# A nanobody against a glutaredoxin family protein

A glutamate projects from a helix of the target, a glutaredoxin family protein, placing a negative charge among leucine and methionine side chains. That helical surface and the loops beside it form the site for the nanobody examined here. All structures and binding effects are computed rather than measured, and the predictions may be mistaken.

Target sequence: MANIQHVEGQDKGKVLIYTLSTCSWCKKTKRLLKDLKVAYDYIDVDLEDMEEQDRLELIIMKFNPRASFPTIVINDTESINGYKPREIKERFK

Starting nanobody: QLQLVESGGGLVQAGGSMRLSCAASRNATFVSMGWHRQAPGKQRELVAKILSGHLIYADSVKGRFTISRDNTKNTVYLQMNSLKVEDTAVYYCAALSNETELRYWGQGTQVTVSS

The predicted pose of the binder on its target:
């Protein structure tokens, strides 16, 4: 079972971010969403055990063929793949 | 059938270096490739992997081991420096295929670090 972390903010839909704990682009994305006051959840994939990492990596591939980090999944149906501040600001304004 | 083939193991003195290689037997797309190890009587553990260009290392090997990948050959390498007796284990290549949703394992290669 993945360790999902929650960050409080305004409800702009279901926002789940797949991150790595050591990834600078992931940190920038979390900071941007916090500045925008968007509620979101995140999972640091690299901190999960082996079987959970495999499961999460396969899920990410379904939204982001490169499986790059971060991958922001919105309402389980759409994604923003990478640190894209203009796109993120537009989507959550 | 897809197989992962390791090479490069053997005997080395503590403080020494060793390079492991692993190649897929055919071209395939993997979401991640890397190395696990299993010492006698212990559980298999992640050593290092490459996930979409991100390098993930076990704390016990950070700064001593370097993982790299040759994307043109579906090959992953593990450079092991400053080897310690506790690095002695069977090292397994592993790769996760998004197409089959299966993890593939190599047969393993023994690394023995002598004092």
């Amino acid at each position: 079972m993945a360790n999902i972390q929650h960050v409080e903010g305004q409800d702009k839909g279901k926002v789940l971010i797949y991150t790595l704990s050591t990834c600078s682009w992931c940190k920038k994305t979390k900071r941007l969403l916090k500045d925008l006051k968007v509620a979101y959840d995140y999972i640091d994939v690299d901190l999960e055990d082996m079987e959970e990492q495999d499961r999460l990596e396969l899920i990410i591939m379904k939204f982001n063929p490169r499986a790059s980090f971060p991958t922001i999944v919105i309402n389980d149906t759409e994604s923003i793949n990478g640190y894209k501040p203009r796109e993120i600001k537009e989507r959550f304004k | 059938q897809l197989q992962l083939v390791e090479s490069g193991g053997g005997l080395v003195q503590a403080g020494g270096s060793m390079r492991l290689s692993c190649a897929a037997s055919r071209n395939a797309t993997f979401v991640s490739m890397g190395w696990h190890r299993q010492a006698p009587g212990k559980q298999r553990e992640l050593v290092a992997k490459i996930l979409s260009g991100h390098l993930i290392y076990a704390d016990s090997v950070k700064g001593r081991f370097t993982i790299s990948r040759d994307n043109t050959k579906n090959t992953v390498y593990l450079q092991m420096n400053s080897l310690k007796v506790e690095d002695t284990a069977v090292y397994y290549c592993a790769a996760l295929s998004n197409e089959t949703e299966l993890r593939y394992w190599g047969q393993g290669t023994q690394v023995t670090v002598s004092s």

Numbering runs sequentially along each chain, without an antibody scheme. Each mutant is built from, and compared with, the best design so far, called the parent sequence. Target residues are identified as such, and all others belong to the nanobody.

## CDR3 against the helix

The first mutant combines L96W and S97W in CDR3, the third binding loop. Leu96 rests against target Asp54, Glu57 and Leu58, while Ser97 only grazes that leucine. The pair is predicted to be strongly deleterious, and the model finds no reliable binding arrangement. Two indole rings may be too bulky here, though their effects cannot be separated.

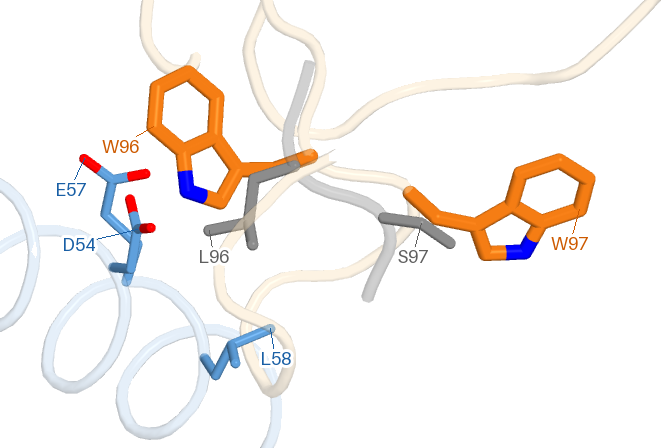
L96W and S97W are laid onto the parent's pose, with old side chains in gray, new ones in orange, and target Asp54, Glu57 and Leu58 in blue. Dashes in these pictures mark polar contacts in a single prediction; the discussion ignores those that don't recur across predictions.

L96D changes only the leucine that lies against this stretch of helix. The mutant ranks far lower and cannot be placed with confidence. A likely reason is that aspartate gives up hydrophobic contact while bringing negative charge close to target Asp54 and Glu57.

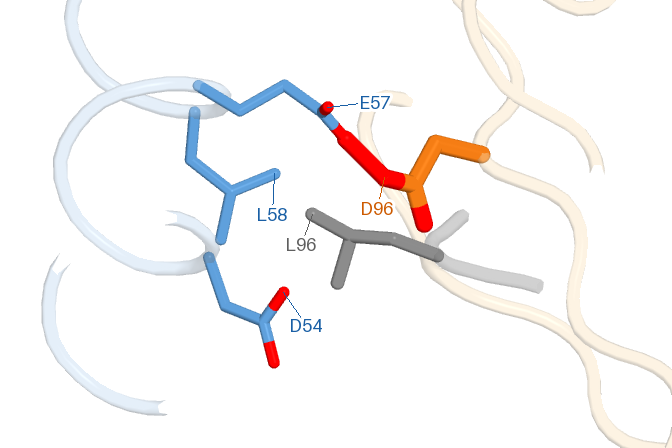
L96D is shown with target Asp54, Glu57 and Leu58.

## CDR2 and its neighbors, between helix and loops

In CDR2, His54 touches Leu20 and Phe69 in the target's loops. Its replacement H54I comes out behind in the prediction. Isoleucine keeps the leucine contact but loses the phenylalanine, and Val31 loses touch with target Glu57. The flat histidine ring may span this surface better than a branched side chain does.

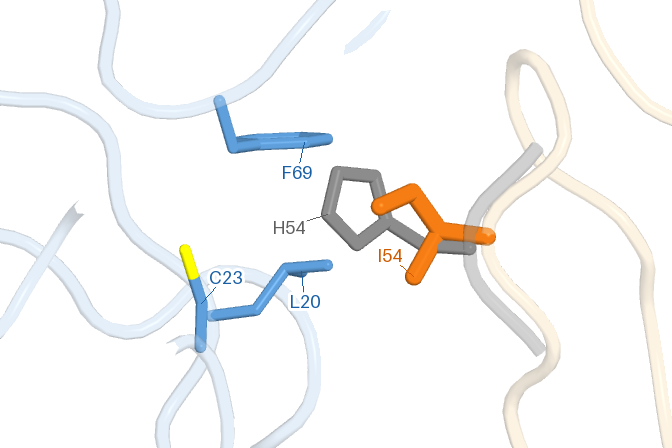
H54I appears beside target Leu20, Cys23 and Phe69.

The next mutant pairs L51N with L96T. Leu51 sits against target Glu57 and Phe69, and Leu96 lies on the helix. Together the replacements are predicted to weaken binding greatly, leaving no trustworthy pose. Both make a packing residue more polar, which plausibly costs hydrophobic contact, but neither can be blamed alone.

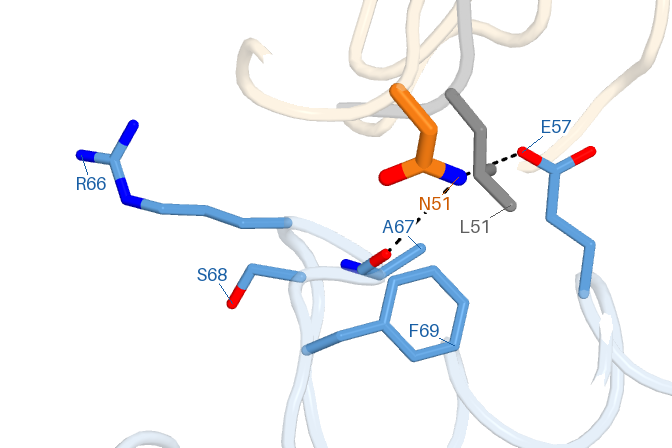
L51N is drawn with target Glu57, Arg66, Ala67, Ser68 and Phe69.

V31K and L51H alter a CDR1 valine touching target Glu57 and Met61 and the leucine touching target Glu57 and Phe69. By the model, this mutant is much less likely to bind, and its placement is uncertain. Lysine might seem a natural partner for glutamate, but partly burying polar groups can cost more than a charge pair returns.

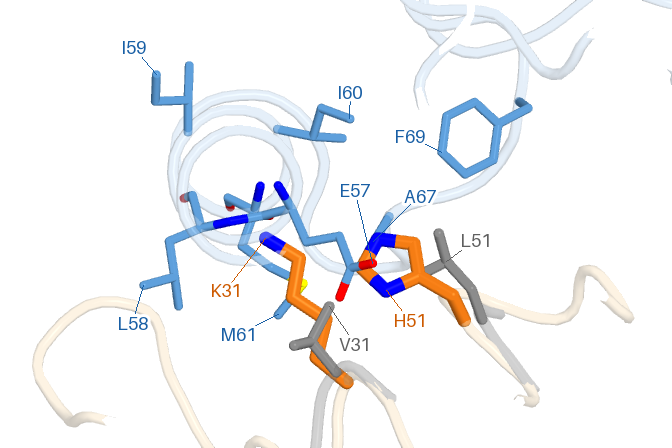
V31K and L51H are overlaid on the parent's pose near target Glu57, Leu58, Met61 and Phe69.

K49S shortens Lys49, which forms a hydrogen bond with target Gln53 and a salt bridge with target Glu57. The mutant falls far behind in the prediction, with no dependable complex to inspect. Serine is uncharged and probably too short to reach either partner.

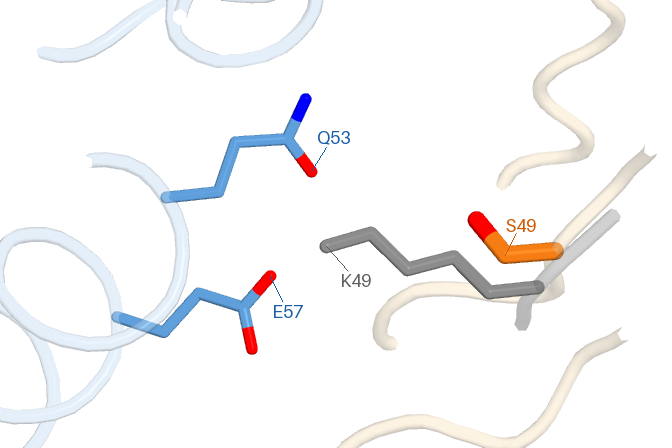
K49S is shown with target Gln53 and Glu57.

Another mutant joins V31I, at the valine beside target Glu57 and Met61, to H54L, at the histidine beside target Leu20 and Phe69. It ranks far lower and yields no convincing pose. The earlier H54I result makes loss of the histidine a reasonable suspect, although this pair does not isolate it.

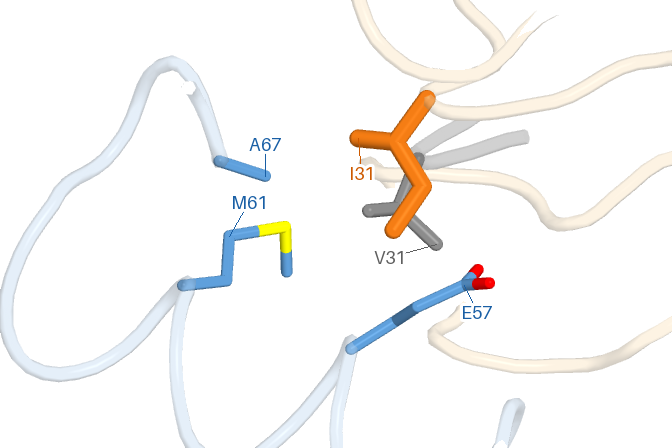
V31I appears with target Glu57, Met61 and Ala67.

L51V trims the leucine that contacts target Glu57 and Phe69. The replacement is predicted to be beneficial, and this mutant becomes the parent sequence. Valine keeps both contacts, while Ser52 loses its hydrogen bond to the backbone of target Ala67 and Leu96 no longer touches target Glu57. These contacts do not explain the gain. Possibly a side chain that branches at the beta carbon, next to the backbone, fits this position more comfortably.

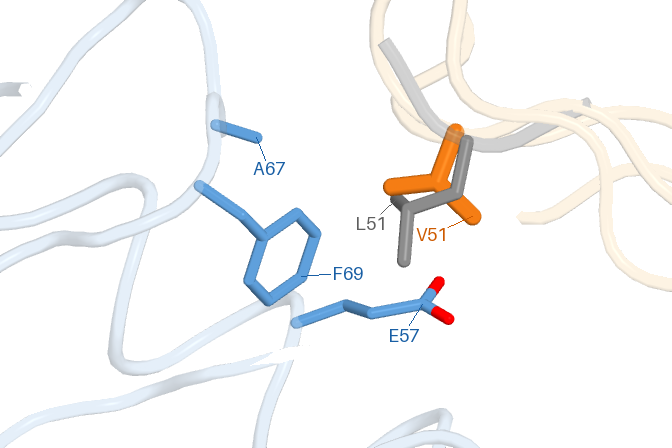
L51V is drawn beside target Glu57, Ala67 and Phe69.

## The binding loops across the site

L96Y and S97T return to CDR3, where Leu96 now meets target Asp54 and Leu58 and Ser97 brushes the latter. The prediction puts this mutant far behind, without a settled binding geometry. As with tryptophan, an aromatic ring at position 96 may crowd the helix, though both rings are tested alongside a change at 97.

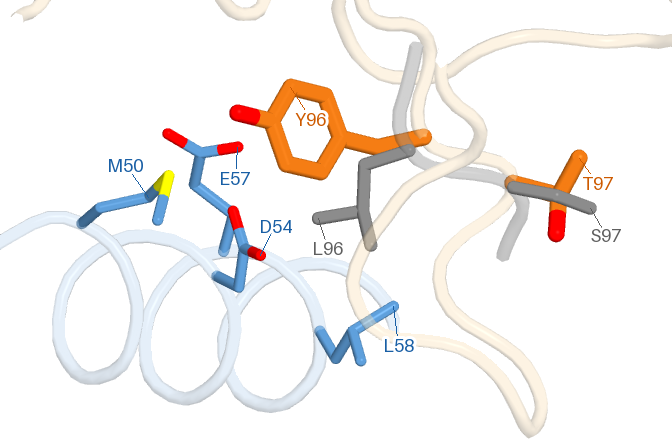
L96Y and S97T are laid onto the parent's pose with target Met50, Asp54, Glu57 and Leu58.

H54T puts a small polar residue in place of the histidine spanning target Leu20 and Phe69. It is predicted to weaken binding. Threonine retains only the phenylalanine contact, whereas isoleucine retains only the leucine, supporting the idea that the ring's shape lets it reach both.

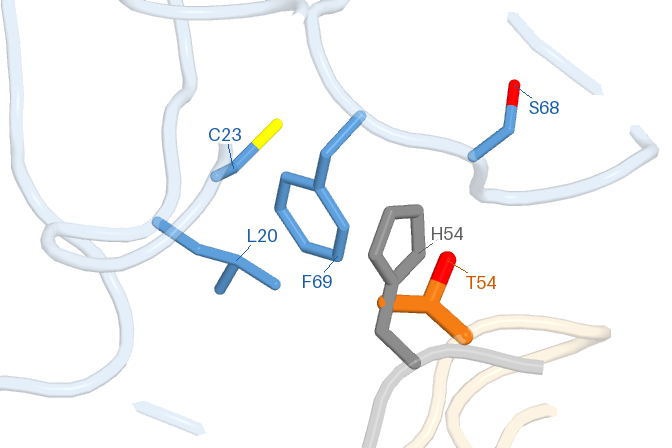
H54T is shown among target Leu20, Cys23, Ser68 and Phe69.

Ser32 in CDR1 hydrogen-bonds to target Glu57, and S32R makes it long and positively charged. The mutant ranks far lower, and the model cannot position it reliably. Although the charge complements this acidic helix, arginine probably has too little room where serine already reaches the target.

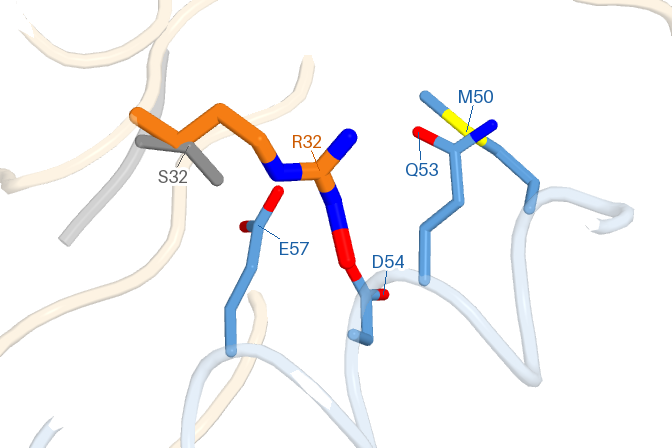
S32R appears with target Met50, Gln53, Asp54 and Glu57.

V31I is next combined with N98R in CDR3. Val31 touches target Glu57 and Met61, and Asn98 leans on the same methionine. This mutant comes out ahead in the prediction, so both replacements join L51V in the parent sequence. Ile31 contacts target Leu58 and Met61, while Arg98 keeps the methionine contact and adds a hydrogen bond to the backbone of target Pro65. Arginine's long stem can pack while its tip reaches a carbonyl, but either replacement could account for the gain.

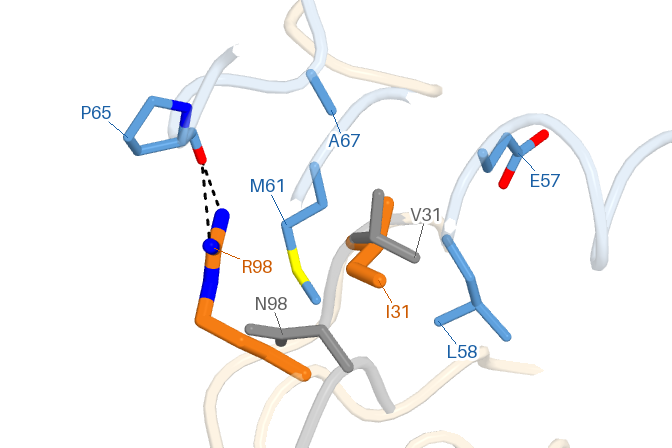
V31I and N98R are drawn with target Glu57, Leu58, Met61, Pro65 and Ala67.

## The target's acidic side chains

K49N and R103D change two positive residues. Lys49 engages target Gln53 and Glu57, while Arg103 lies against target Met50 and forms a salt bridge with target Asp54. The combination is predicted to be severely deleterious, and no credible pose emerges. Neither new residue can preserve its predecessor's salt bridge, and the acidic helix may also repel Asp103.

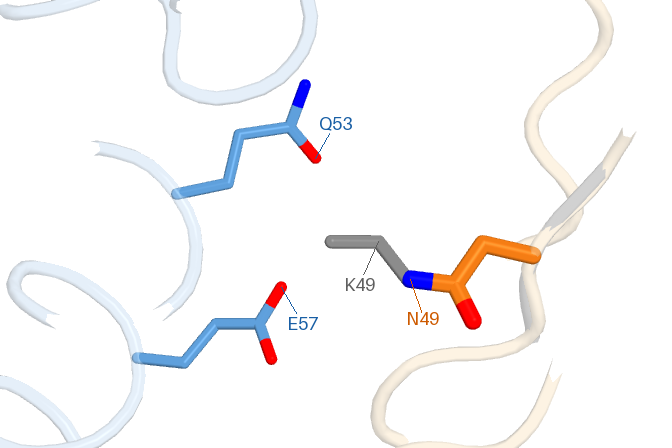
K49N is overlaid on the parent's pose beside target Gln53 and Glu57.

I56H replaces a CDR2 isoleucine that rests against target Asp46. The model finds this mutant much less likely to bind and leaves its orientation unresolved. With no new contacts to read, the cause is unclear, but nonpolar shape may matter here even though the neighbor is acidic.

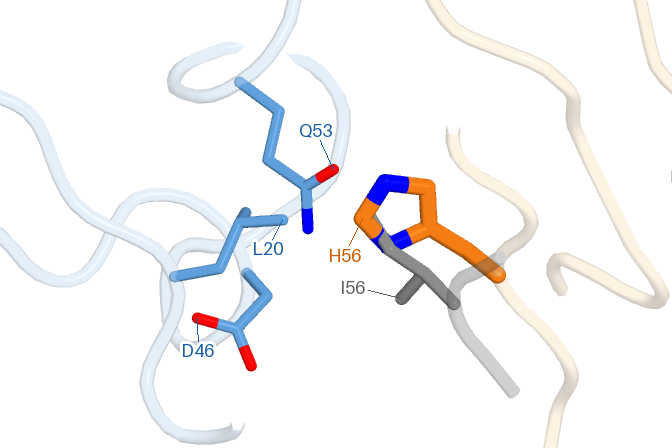
I56H is shown with target Leu20, Asp46 and Gln53.

## Around target Met61 and the adjoining loop

I31L and G53E are introduced together. Ile31 contacts target Leu58 and Met61, whereas Gly53 has no consistent partner. The pair is predicted to strengthen binding and is carried into the parent sequence. Leu31 keeps those contacts and adds target Glu57 and Ala67, Glu53 forms a salt bridge with target Arg66, and His54 gains a hydrogen bond to the backbone of target Phe69. Broader packing and the new charge pair are both plausible contributors, in unknown proportions.

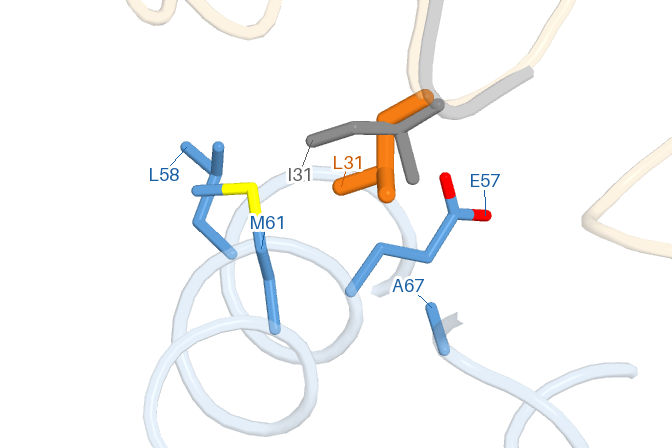
I31L appears among target Glu57, Leu58, Met61 and Ala67.

V51I adds a carbon to the valine against target Glu57 and Phe69. It is predicted to be roughly neutral, so the parent sequence keeps valine. Isoleucine holds the same partners. Elsewhere, His54 gains contact with target Cys23 but loses its backbone hydrogen bond, and Leu31 parts from target Ala67. The tie fits a preference for beta branching, which valine and isoleucine share and leucine lacks.

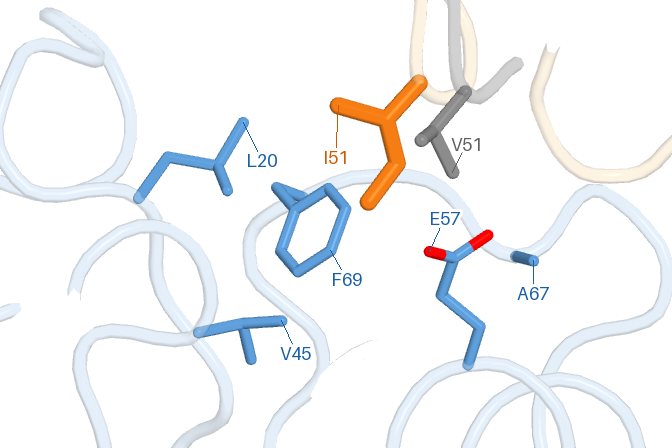
V51I is drawn with target Leu20, Val45, Glu57, Ala67 and Phe69.

R98N restores asparagine where arginine touches target Met61 and bonds to the backbone of target Pro65. The mutant ranks lower. Asparagine keeps the methionine contact but loses the hydrogen bond. This single replacement shows that arginine contributes to the prediction in its own right, probably through its longer reach.

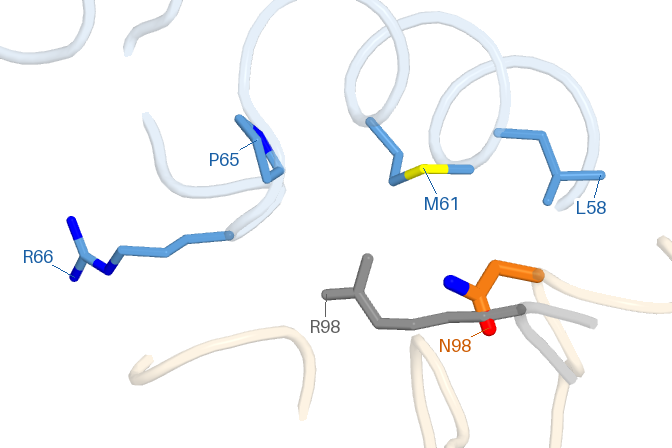
R98N is shown near target Leu58, Met61, Pro65 and Arg66.

H54V is paired with R98Y. His54 now contacts target Leu20, Ser68 and Phe69, bonding to the phenylalanine's backbone, and Arg98 links target Met61 and Pro65. This mutant comes out far behind in the prediction. Val54 touches only target Phe69 and Tyr98 only target Met61, with neither backbone bond retained. Ser52 gains packing against target Arg66, but Leu31, Ser32 and Val51 lose their respective links to target Ala67, Glu57 and Phe69, suggesting a wider loosening of the interface.

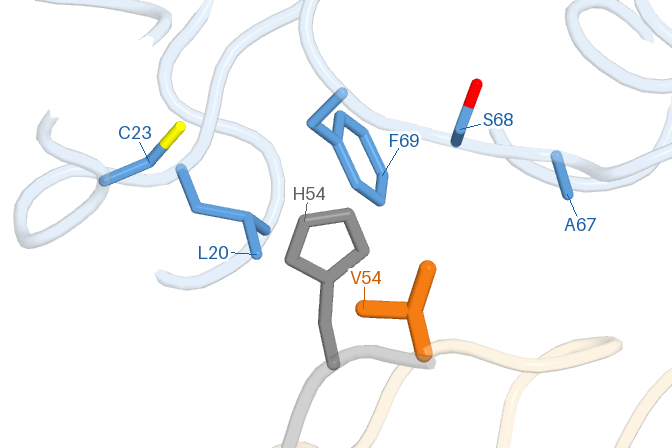
H54V appears with target Leu20, Cys23, Ala67, Ser68 and Phe69.

R98Y alone replaces the arginine spanning target Met61 and Pro65. It is predicted to be deleterious, though less so than the preceding pair, and the parent sequence stands. Like asparagine, tyrosine touches the methionine without making the backbone hydrogen bond, which likely explains the drop. The comparison also suggests that H54V adds a penalty of its own.

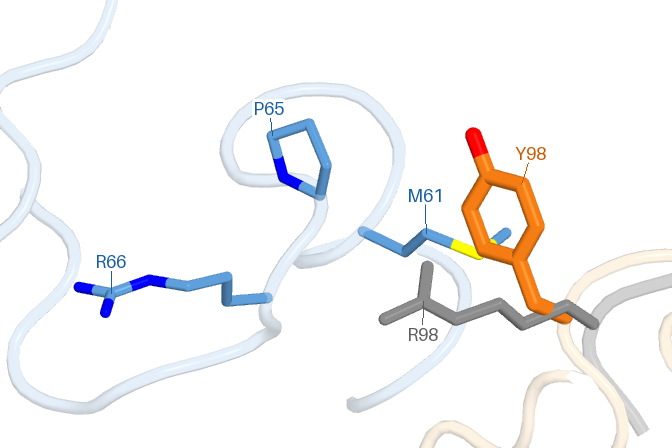
R98Y is drawn beside target Met61, Pro65 and Arg66.

## The interface as a whole

The highest-ranked design carries V31L, L51V, G53E and N98R relative to the start. It ranks far above the starting nanobody, and its interface is predicted with confidence.

Its sequence is: QLQLVESGGGLVQAGGSMRLSCAASRNATFLSMGWHRQAPGKQRELVAKIVSEHLIYADSVKGRFTISRDNTKNTVYLQMNSLKVEDTAVYYCAALSRETELRYWGQGTQVTVSS

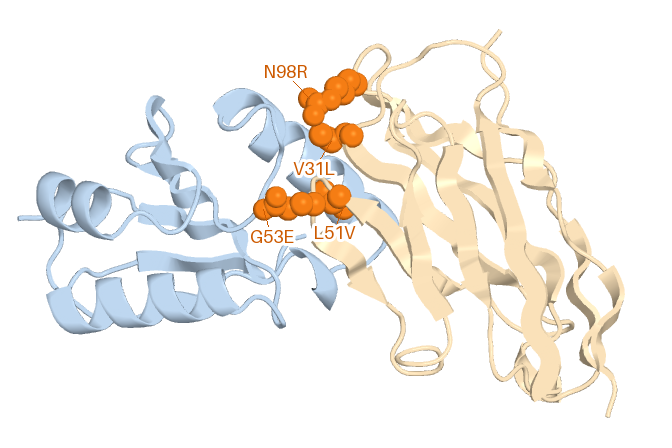
The whole complex shows the target in pale blue and the nanobody in pale orange, with side chains that differ from the start as orange spheres.

Along the target's acidic helix, the predictions favor Lys49 and a small hydrogen-bonding Ser32 facing target Glu57, with leucines at 31 and 96 covering the surface around target Leu58. Arg103 pairs with target Asp54, though it is never tested alone. His36 and Trp105 against target Met50, and Glu101 against target Leu58, complete this side but remain untested.

Toward the target's loops, the predictions favor valine or isoleucine at 51, histidine at 54 across target Leu20 and Phe69, and isoleucine at 56. Arginine at 98 reaches the backbone of target Pro65. Glutamate at 53 complements target Arg66, although its support is shared with Leu31.

The predictions argue against removing the positive charge at 49, putting a long side chain at 32, or giving up His54 or Arg98. They also disfavor aspartate at 96, histidine at 56 and, on the evidence of paired replacements, aromatic rings at 96 or polar residues at 31 and 51. Opposite charges appear to help only where the side chain also fits.